Engineer: The target is a SPOR domain-containing protein from Methyloceanibacter, possibly just one domain of it: MMAQPNMMPVPSIQQPGAAPQQMAAATPAAAPPAAASSYVVQLGSTKSQTDALANFADAQQKYPSLLGSYQPLVRKTDLGPKGTWYRLQVGPLADKDAAYRLCGQLKAKGHGDCLVMAQ

The starting binder is a nanobody, numbered sequentially along its chain: QVQLQESGGGLVQAGGSLRLSCAASAALSGFSAFGWYRQAPGKERAAAAAATSRGYTVAADSVKGRFTISRDNAKNTVYLQMNSLKPEDTAVYYCAAFVFGRRRPDYWGQGTQVTVSS

In silico complex, binder last:
């Protein structure tokens, strides 16, 4: 499921994506002008929204040149038996390379909990 | 040691409003965030709302649009404005403070009771 590119101006509405509703409607990836595709960099996950927000404040103070211009995105994720988690993210970033550069720079400064995710 | 003291709780009719205060014994700028938590009868303590020093906020879905967190740096006080109160908002409300470099609240107040009657 990792390479699930979203097409068109992607609304905040989730792409059709339960185990493979997307496949029934999916267009082969070879053509897509993914102009509306965007990426987020995930900085970590927590068990509460308040923890996520406090963690962002810490990260922003620690890495001002990298994170100073970003607002936090806190996304709720239900992981079934593992419970509800809150993903702390920044973005959107226009392309995958920009997201990987940001994530790589954060890792180089010691923030190892960093993932690039498509939206 | 930092002390947090909540006040402003009490009995209020449904539809009414209250403002909770949390006085800190140290400057608010020394903390990365403040949070309001609540514990209803028979329930676990849960986050209601939180804010960072730069003004980013989150709120639980059950209070979104009704509760607003704010601060007065000169008085070292954080506030929770609670509007359109419902009986299910009845709980003990706790103020909590996050220290930079920590992953969970380091300081908690003692709590203030809010009771919303029908």
């Amino acid at each position: 499921m990792m390479a699930q590119p979203n097409m068109m101006p992607v609304p905040s509405i989730q792409q059709p994506g339960a185990a493979p509703q997307q496949m029934a409607a999916a267009t082969p990836a070879a053509a897509p002008p993914a102009a509306a595709s965007s990426y987020v960099v995930q900085l970590g996950s927590t068990k509460s929204q308040t923890d996520a927000l406090a963690n962002f404040a810490d990260a922003q103070q620690k890495y001002p040149s990298l994170l100073g211009s970003y607002q936090p995105l806190v996304r709720k994720t239900d992981l079934g038996p593992k419970g509800t988690w809150y993903r702390l993210q920044v973005g959107p970033l226009a392309d995958k390379d920009a997201a990987y550069r940001l994530c790589g720079q954060l890792k180089a400064k010691g923030h190892g909990d960093c993932l690039v995710m498509a939206q | 040691q930092v002390q947090l003291q909540e006040s402003g709780g009490g009995l209020v009719q449904a539809g009414g409003s209250l403002r909770l205060s949390c006085a800190a014994s140290a400057a608010l700028s020394g903390f990365s965030a403040f949070g309001w938590y609540r514990q209803a009868p028979g329930k676990e303590r849960a986050a209601a709302a939180a804010a960072t020093s730069r003004g980013y906020t989150v709120a639980a879905d059950s209070v979104k649009g009704r509760f607003t967190i704010s601060r007065d740096n000169a008085k070292n006080t954080v506030y929770l404005q609670m509007n359109s109160l419902k009986p299910e908002d009845t709980a003990v409300y706790y103020c909590a403070a996050f220290v930079f470099g920590r992953r969970r609240p380091d300081y908690w107040g003692q709590g203030t009771q809010v009771t919303v009657s029908s």

Where does it sit?

Analyst: Mainly on the target's helical stretch from Q49 to K62, with loop residues Q71 and P72 and strand residues V74 and K76 nearby. All the structures and outcomes here are model predictions, untested by experiment.

Engineer: Take S32V in the binder's CDR1, where serine only grazes the target's A54, A57 and D58. Is the variant a stronger binder than the starting design?

Analyst: Yes, it is predicted to be stronger. Valine packs against the target's A57, the pose shifts, and the binder's F100 reaches target K62. A small nonpolar side chain probably suits the exposed alanine methyl better than a hydroxyl does. This becomes the parent sequence, the base for further substitutions.

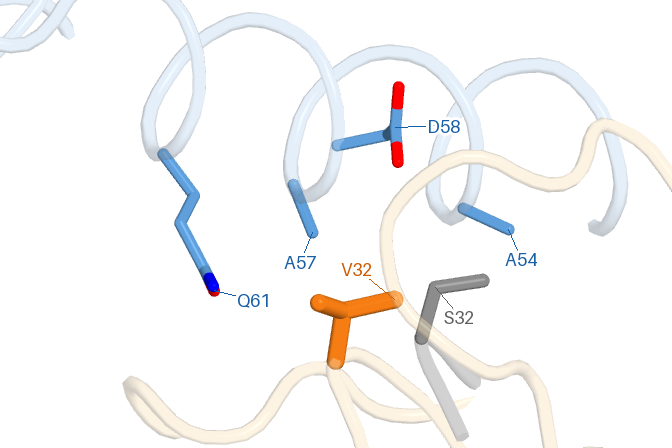
S32V beside target A54, A57, D58 and Q61, with the old side chain gray, the new one orange and target residues blue. In every panel, a dashed line is a polar contact in that particular model; the text follows the consensus of the predictions, so the two can differ.

Engineer: In CDR2, T52 rests on the target's L53 and A57, while A59 brushes its Q49. Does T52S+A59P weaken binding?

Analyst: Yes, the prediction is weaker, with no reliable pose. Serine lacks threonine's methyl and proline constrains the backbone, so either could be responsible.

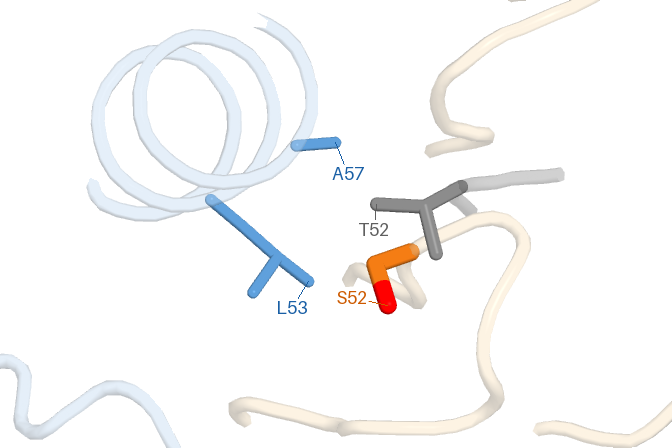
T52S beside target L53 and A57.

Engineer: Consider T52L+F98Y+F100Y. Besides those T52 contacts, CDR3's F98 meets target A54, and F100 lies on target D58, Q61 and K62. Favourable or unfavourable?

Analyst: Strongly unfavourable in the model, which cannot place the binder confidently. Leucine might crowd the helix, or the added hydroxyls might be awkward to bury. The parent sequence stays.

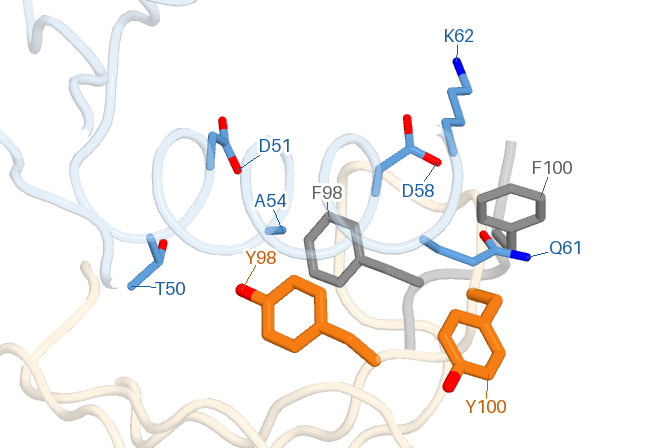
F100Y and F98Y with target T50, D51, A54, D58, Q61 and K62.

Engineer: F98G alone removes the ring lying against target A54. Is that a stronger binder?

Analyst: No, it is predicted to be much weaker, and no dependable pose emerges. The ring probably both fills space against the helix and supports CDR3, which glycine would loosen.

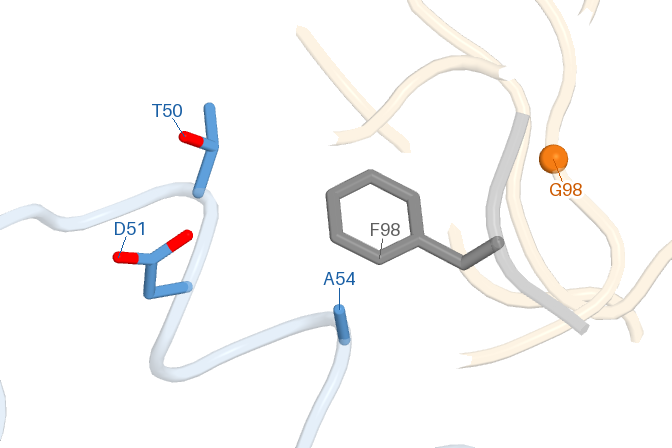
F98G beside target T50, D51 and A54.

Engineer: Does V32I+Y56F+F100L weaken binding? V32 touches target A57, CDR2's Y56 touches target L53 and P72, and F100 spans target D58, Q61 and K62.

Analyst: No, predicted binding is essentially unchanged. On the target, isoleucine adds D58, the new phenylalanine meets F56, Q71 and P72, and leucine keeps D58 and Q61. These conservative swaps seem to preserve enough packing, though gains and losses could cancel. None is carried forward.

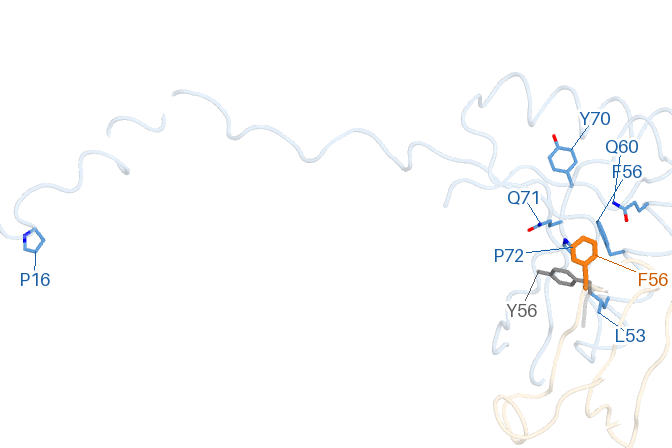
Y56F with target L53, F56, Q60, Y70, Q71 and P72.

Engineer: How about F100A, trimming the ring over target D58, Q61 and K62?

Analyst: Computed to be unfavourable. Alanine scarcely reaches target D58 and Q61, and the pose shifts, giving the binder's A59 a backbone hydrogen bond to target Q49. That apparently cannot replace a broad ring lying across those polar side chains.

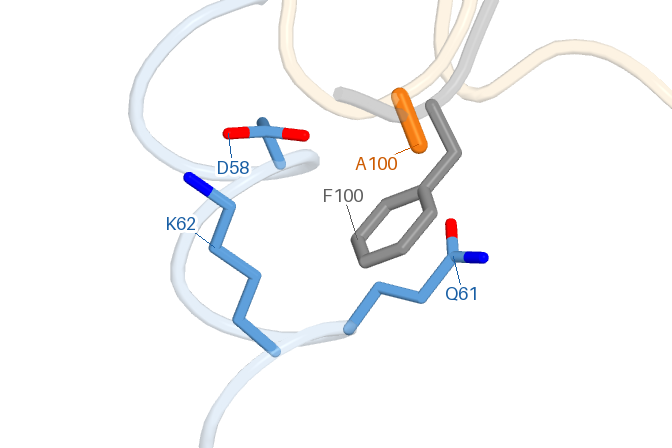
F100A beside target D58, Q61 and K62.

Engineer: CDR1's F34 has no persistent target contact, and CDR2's V58 sits against target Q49 and L53. Is F34E+V58I stronger than the parent sequence?

Analyst: Yes, much stronger by prediction, and it becomes the parent sequence. Isoleucine keeps both contacts and adds target T50 and V74, so its extra carbon plausibly fills a gap between helix and strand. The binder's E34 makes no lasting contact, but an indirect contribution remains possible.

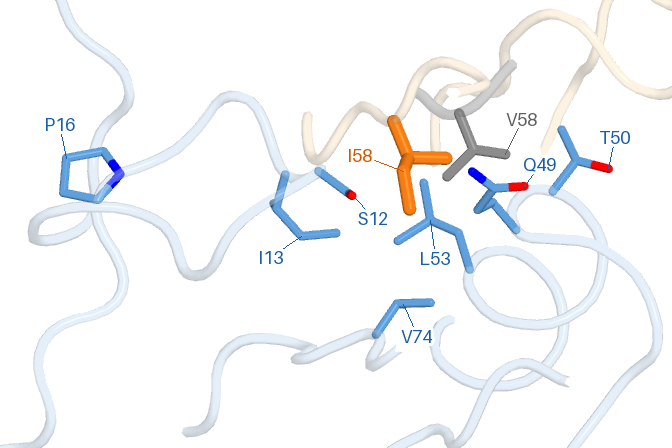
V58I with target Q49, T50, L53 and V74.

Engineer: Does V32T+I58V weaken it? V32 lies on target A57, and I58 on target Q49, T50, L53 and V74.

Analyst: Yes, the model has it far weaker. Threonine only skims the helix, and valine loses target T50 and V74. The binder's F98 gains target T50, but its Y37 loses a hydrogen bond to target D51 and its A47 leaves T50. This fits a need for nonpolar packing at both substituted positions, without separating their effects.

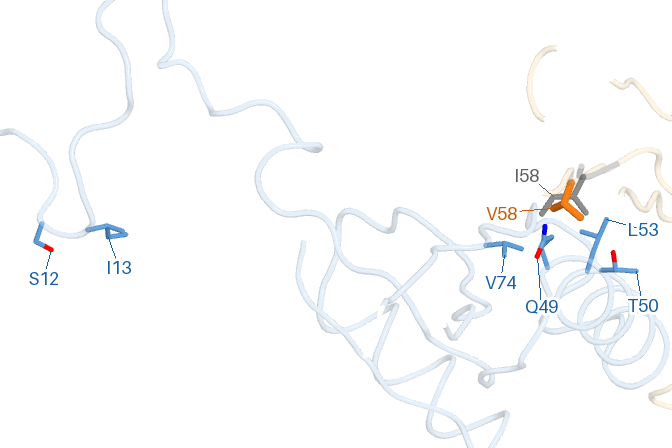
I58V with target Q49, T50, L53 and V74.

Engineer: Assess A50F+R54Q+I58L, all in CDR2. A50 touches target T50, R54 contacts target Q60 and hydrogen-bonds to the target's G68 backbone, and I58 has the contacts just described.

Analyst: Very unfavourable in the prediction, with no trustworthy pose. A ring may not fit where alanine sits so close to the helix, though leucine's different branching or the loss of arginine could also matter.

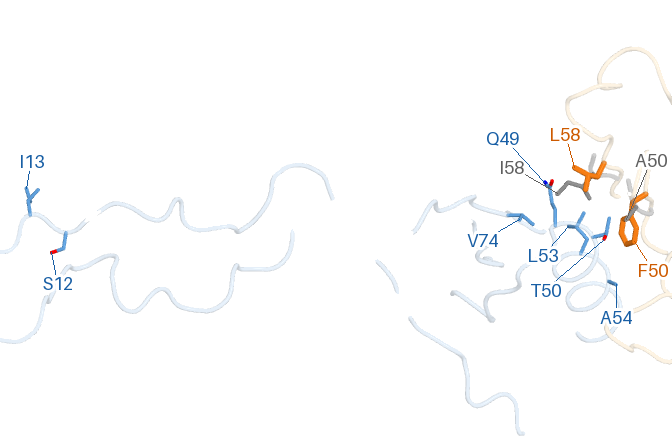
I58L and A50F with target Q49, T50, L53, A54 and V74.

Engineer: Is Y56G+V99T+F100L stronger? Y56 covers target L53, F56, Q71 and P72, CDR3's V99 grazes target D58, and F100 covers target D58, Q61 and K62.

Analyst: No, it is expected to be much weaker. Glycine offers only a backbone hydrogen bond to target Q71, threonine has no steady contact, and leucine keeps only target Q61. The pose shifts, and the binder's A33, Y37 and A50 lose helix contacts, while its V32 and R54 gain some elsewhere. Removing the ring from the hydrophobic patch between helix and loop is the likeliest cause.

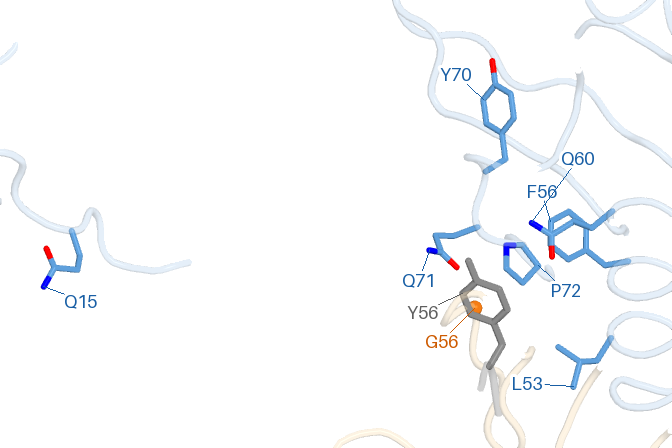
Y56G with target L53, F56, Y70, Q71 and P72.

Engineer: A50 rests against target T50, and CDR3's R102 brushes target D58. Does A50W+R102D weaken binding?

Analyst: Yes, greatly, according to the model, which settles on no clear pose. Tryptophan may be too bulky here, and the new aspartate could repel the target's D58.

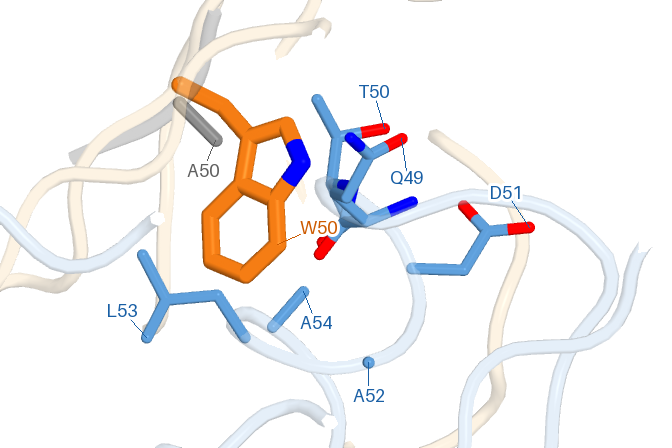
A50W laid onto the parent sequence's pose, with target Q49, T50, D51, L53 and A54.

Engineer: Is S53N+R54A+F98W favourable or unfavourable? CDR2's S53 has no steady contact, R54 engages target Q60 and G68, and F98 touches target A54.

Analyst: Predicted to be strongly favourable, giving a new parent sequence. Tryptophan lies across target T50, D51 and A54 and hydrogen-bonds to D51. The binder's N53 and A54 make no lasting contacts, so the arginine seems dispensable here. The indole's larger face and NH donor are the likely explanation, although F98W is not isolated.

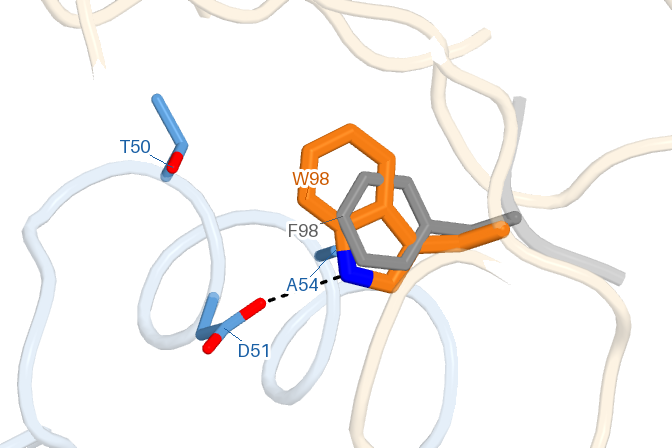
F98W beside target T50, D51 and A54.

Engineer: In CDR3, G101's backbone hydrogen-bonds to target D58, while R104 and P105 skim target D51. Is G101A+R104D+P105L stronger?

Analyst: No, much weaker in the prediction, and the pose is uncertain. Replacing glycine and proline may reshape the loop, and aspartate brings negative charge near the target's D51.

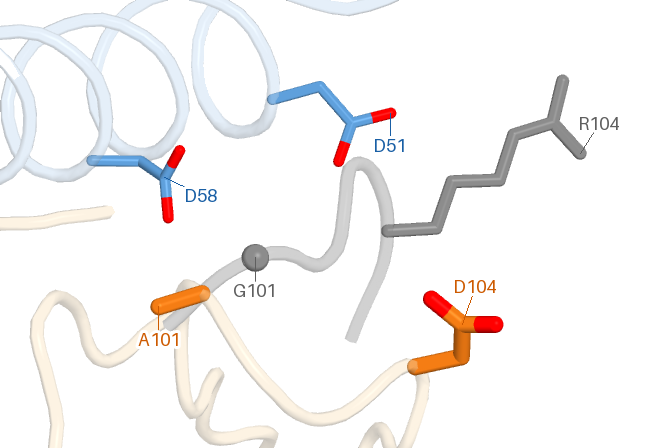
G101A and R104D laid onto the parent sequence's pose, with target D51 and D58.

Engineer: Does A50L+R103S weaken binding? A50 contacts target T50, and CDR3's R103 lightly touches target S45, D51 and N55.

Analyst: Yes, predicted binding falls sharply, without a convincing pose. Phenylalanine, tryptophan and leucine at binder position 50 all give this result, suggesting little room, though each comes with the loss of an arginine.

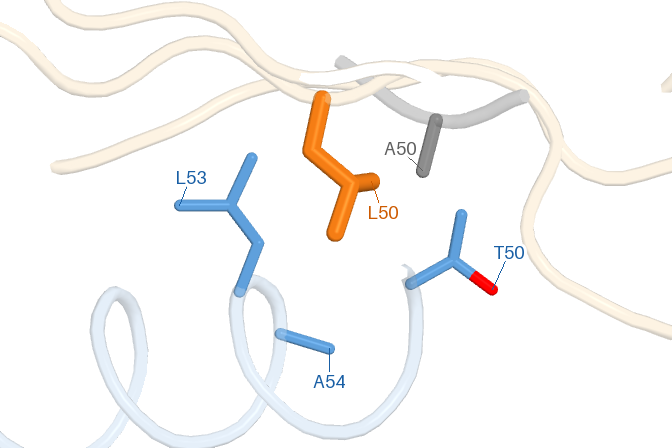
A50L beside target T50, L53 and A54.

Engineer: Assess Y56F+F100L+R102Y. Y56 covers target L53, F56, Q71 and P72, F100 covers target D58, Q61 and K62, and R102 grazes target N55 and D58.

Analyst: The model finds it unfavourable. Phenylalanine loses target L53, leucine only brushes target D58, and the new tyrosine stays peripheral. The binder's G101 trades its hydrogen bond to target D58 for one to the target's N55 backbone. Y56F and F100L look neutral alongside V32I, so R102Y or the changed parent sequence may explain the difference.

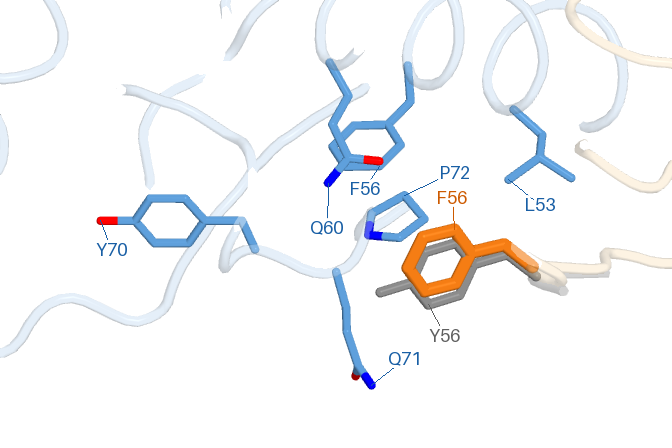
Y56F with target L53, F56, Q60, Y70, Q71 and P72.

Engineer: Is V32F+T52Y+F100R stronger? V32 and T52 share target A57, T52 also meets target L53, and F100 lies over target D58, Q61 and K62.

Analyst: No, it is computed to be far weaker, with no credible pose. Two new rings may crowd the target's A57, and arginine may replace F100's flat face poorly.

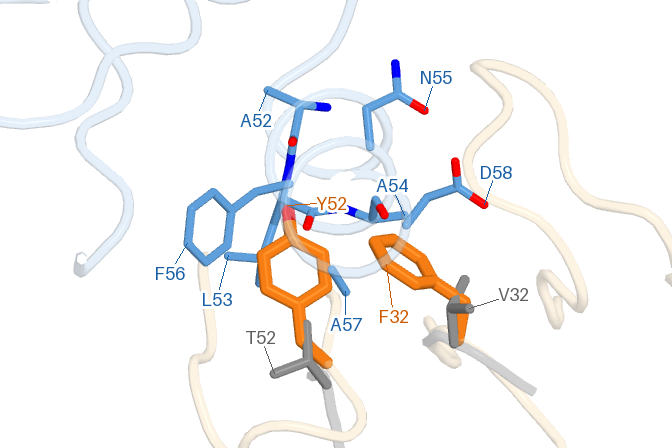
V32F and T52Y laid onto the parent sequence's pose, with target L53, A54, F56, A57 and D58.

Engineer: Which design is best overall?

Analyst: The one carrying S32V+F34E+S53N+R54A+V58I+F98W, which has a confidently modelled interface and is predicted to bind far better than the start: QVQLQESGGGLVQAGGSLRLSCAASAALSGFVAEGWYRQAPGKERAAAAAATNAGYTIAADSVKGRFTISRDNAKNTVYLQMNSLKPEDTAVYYCAAWVFGRRRPDYWGQGTQVTVSS

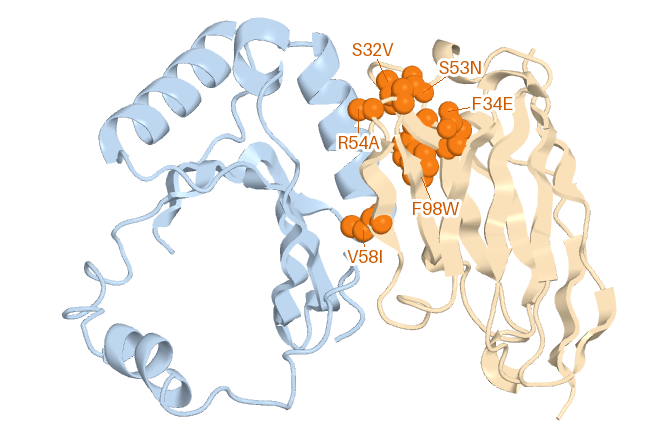
The final complex, target pale blue and binder pale orange, with side chains that differ from the start as orange spheres.

Engineer: What does this target want from a binder?

Analyst: The predictions favour close packing along its helix. That means the binder's V32, A33, A50 and T52 as compact side chains against target T50, L53, A54 and A57, with isoleucine at binder position 58 reaching target V74. Aromatics suit three binder positions: Y56 by target F56 and P72, W98 donating a hydrogen bond to target D51, and F100 over target D58, Q61 and K62. Polar support comes from binder Y37 to target T50, the binder's G101 backbone to target D58, and a salt bridge from binder D61 to target K76.

The predictions argue against stripping the rings at binder positions 98 and 100. Less certainly, because the evidence comes from combined substitutions, they disfavour losing the binder's ring at 56, enlarging its position 50, replacing its T52, or putting acidic CDR3 residues near the target's D51 and D58.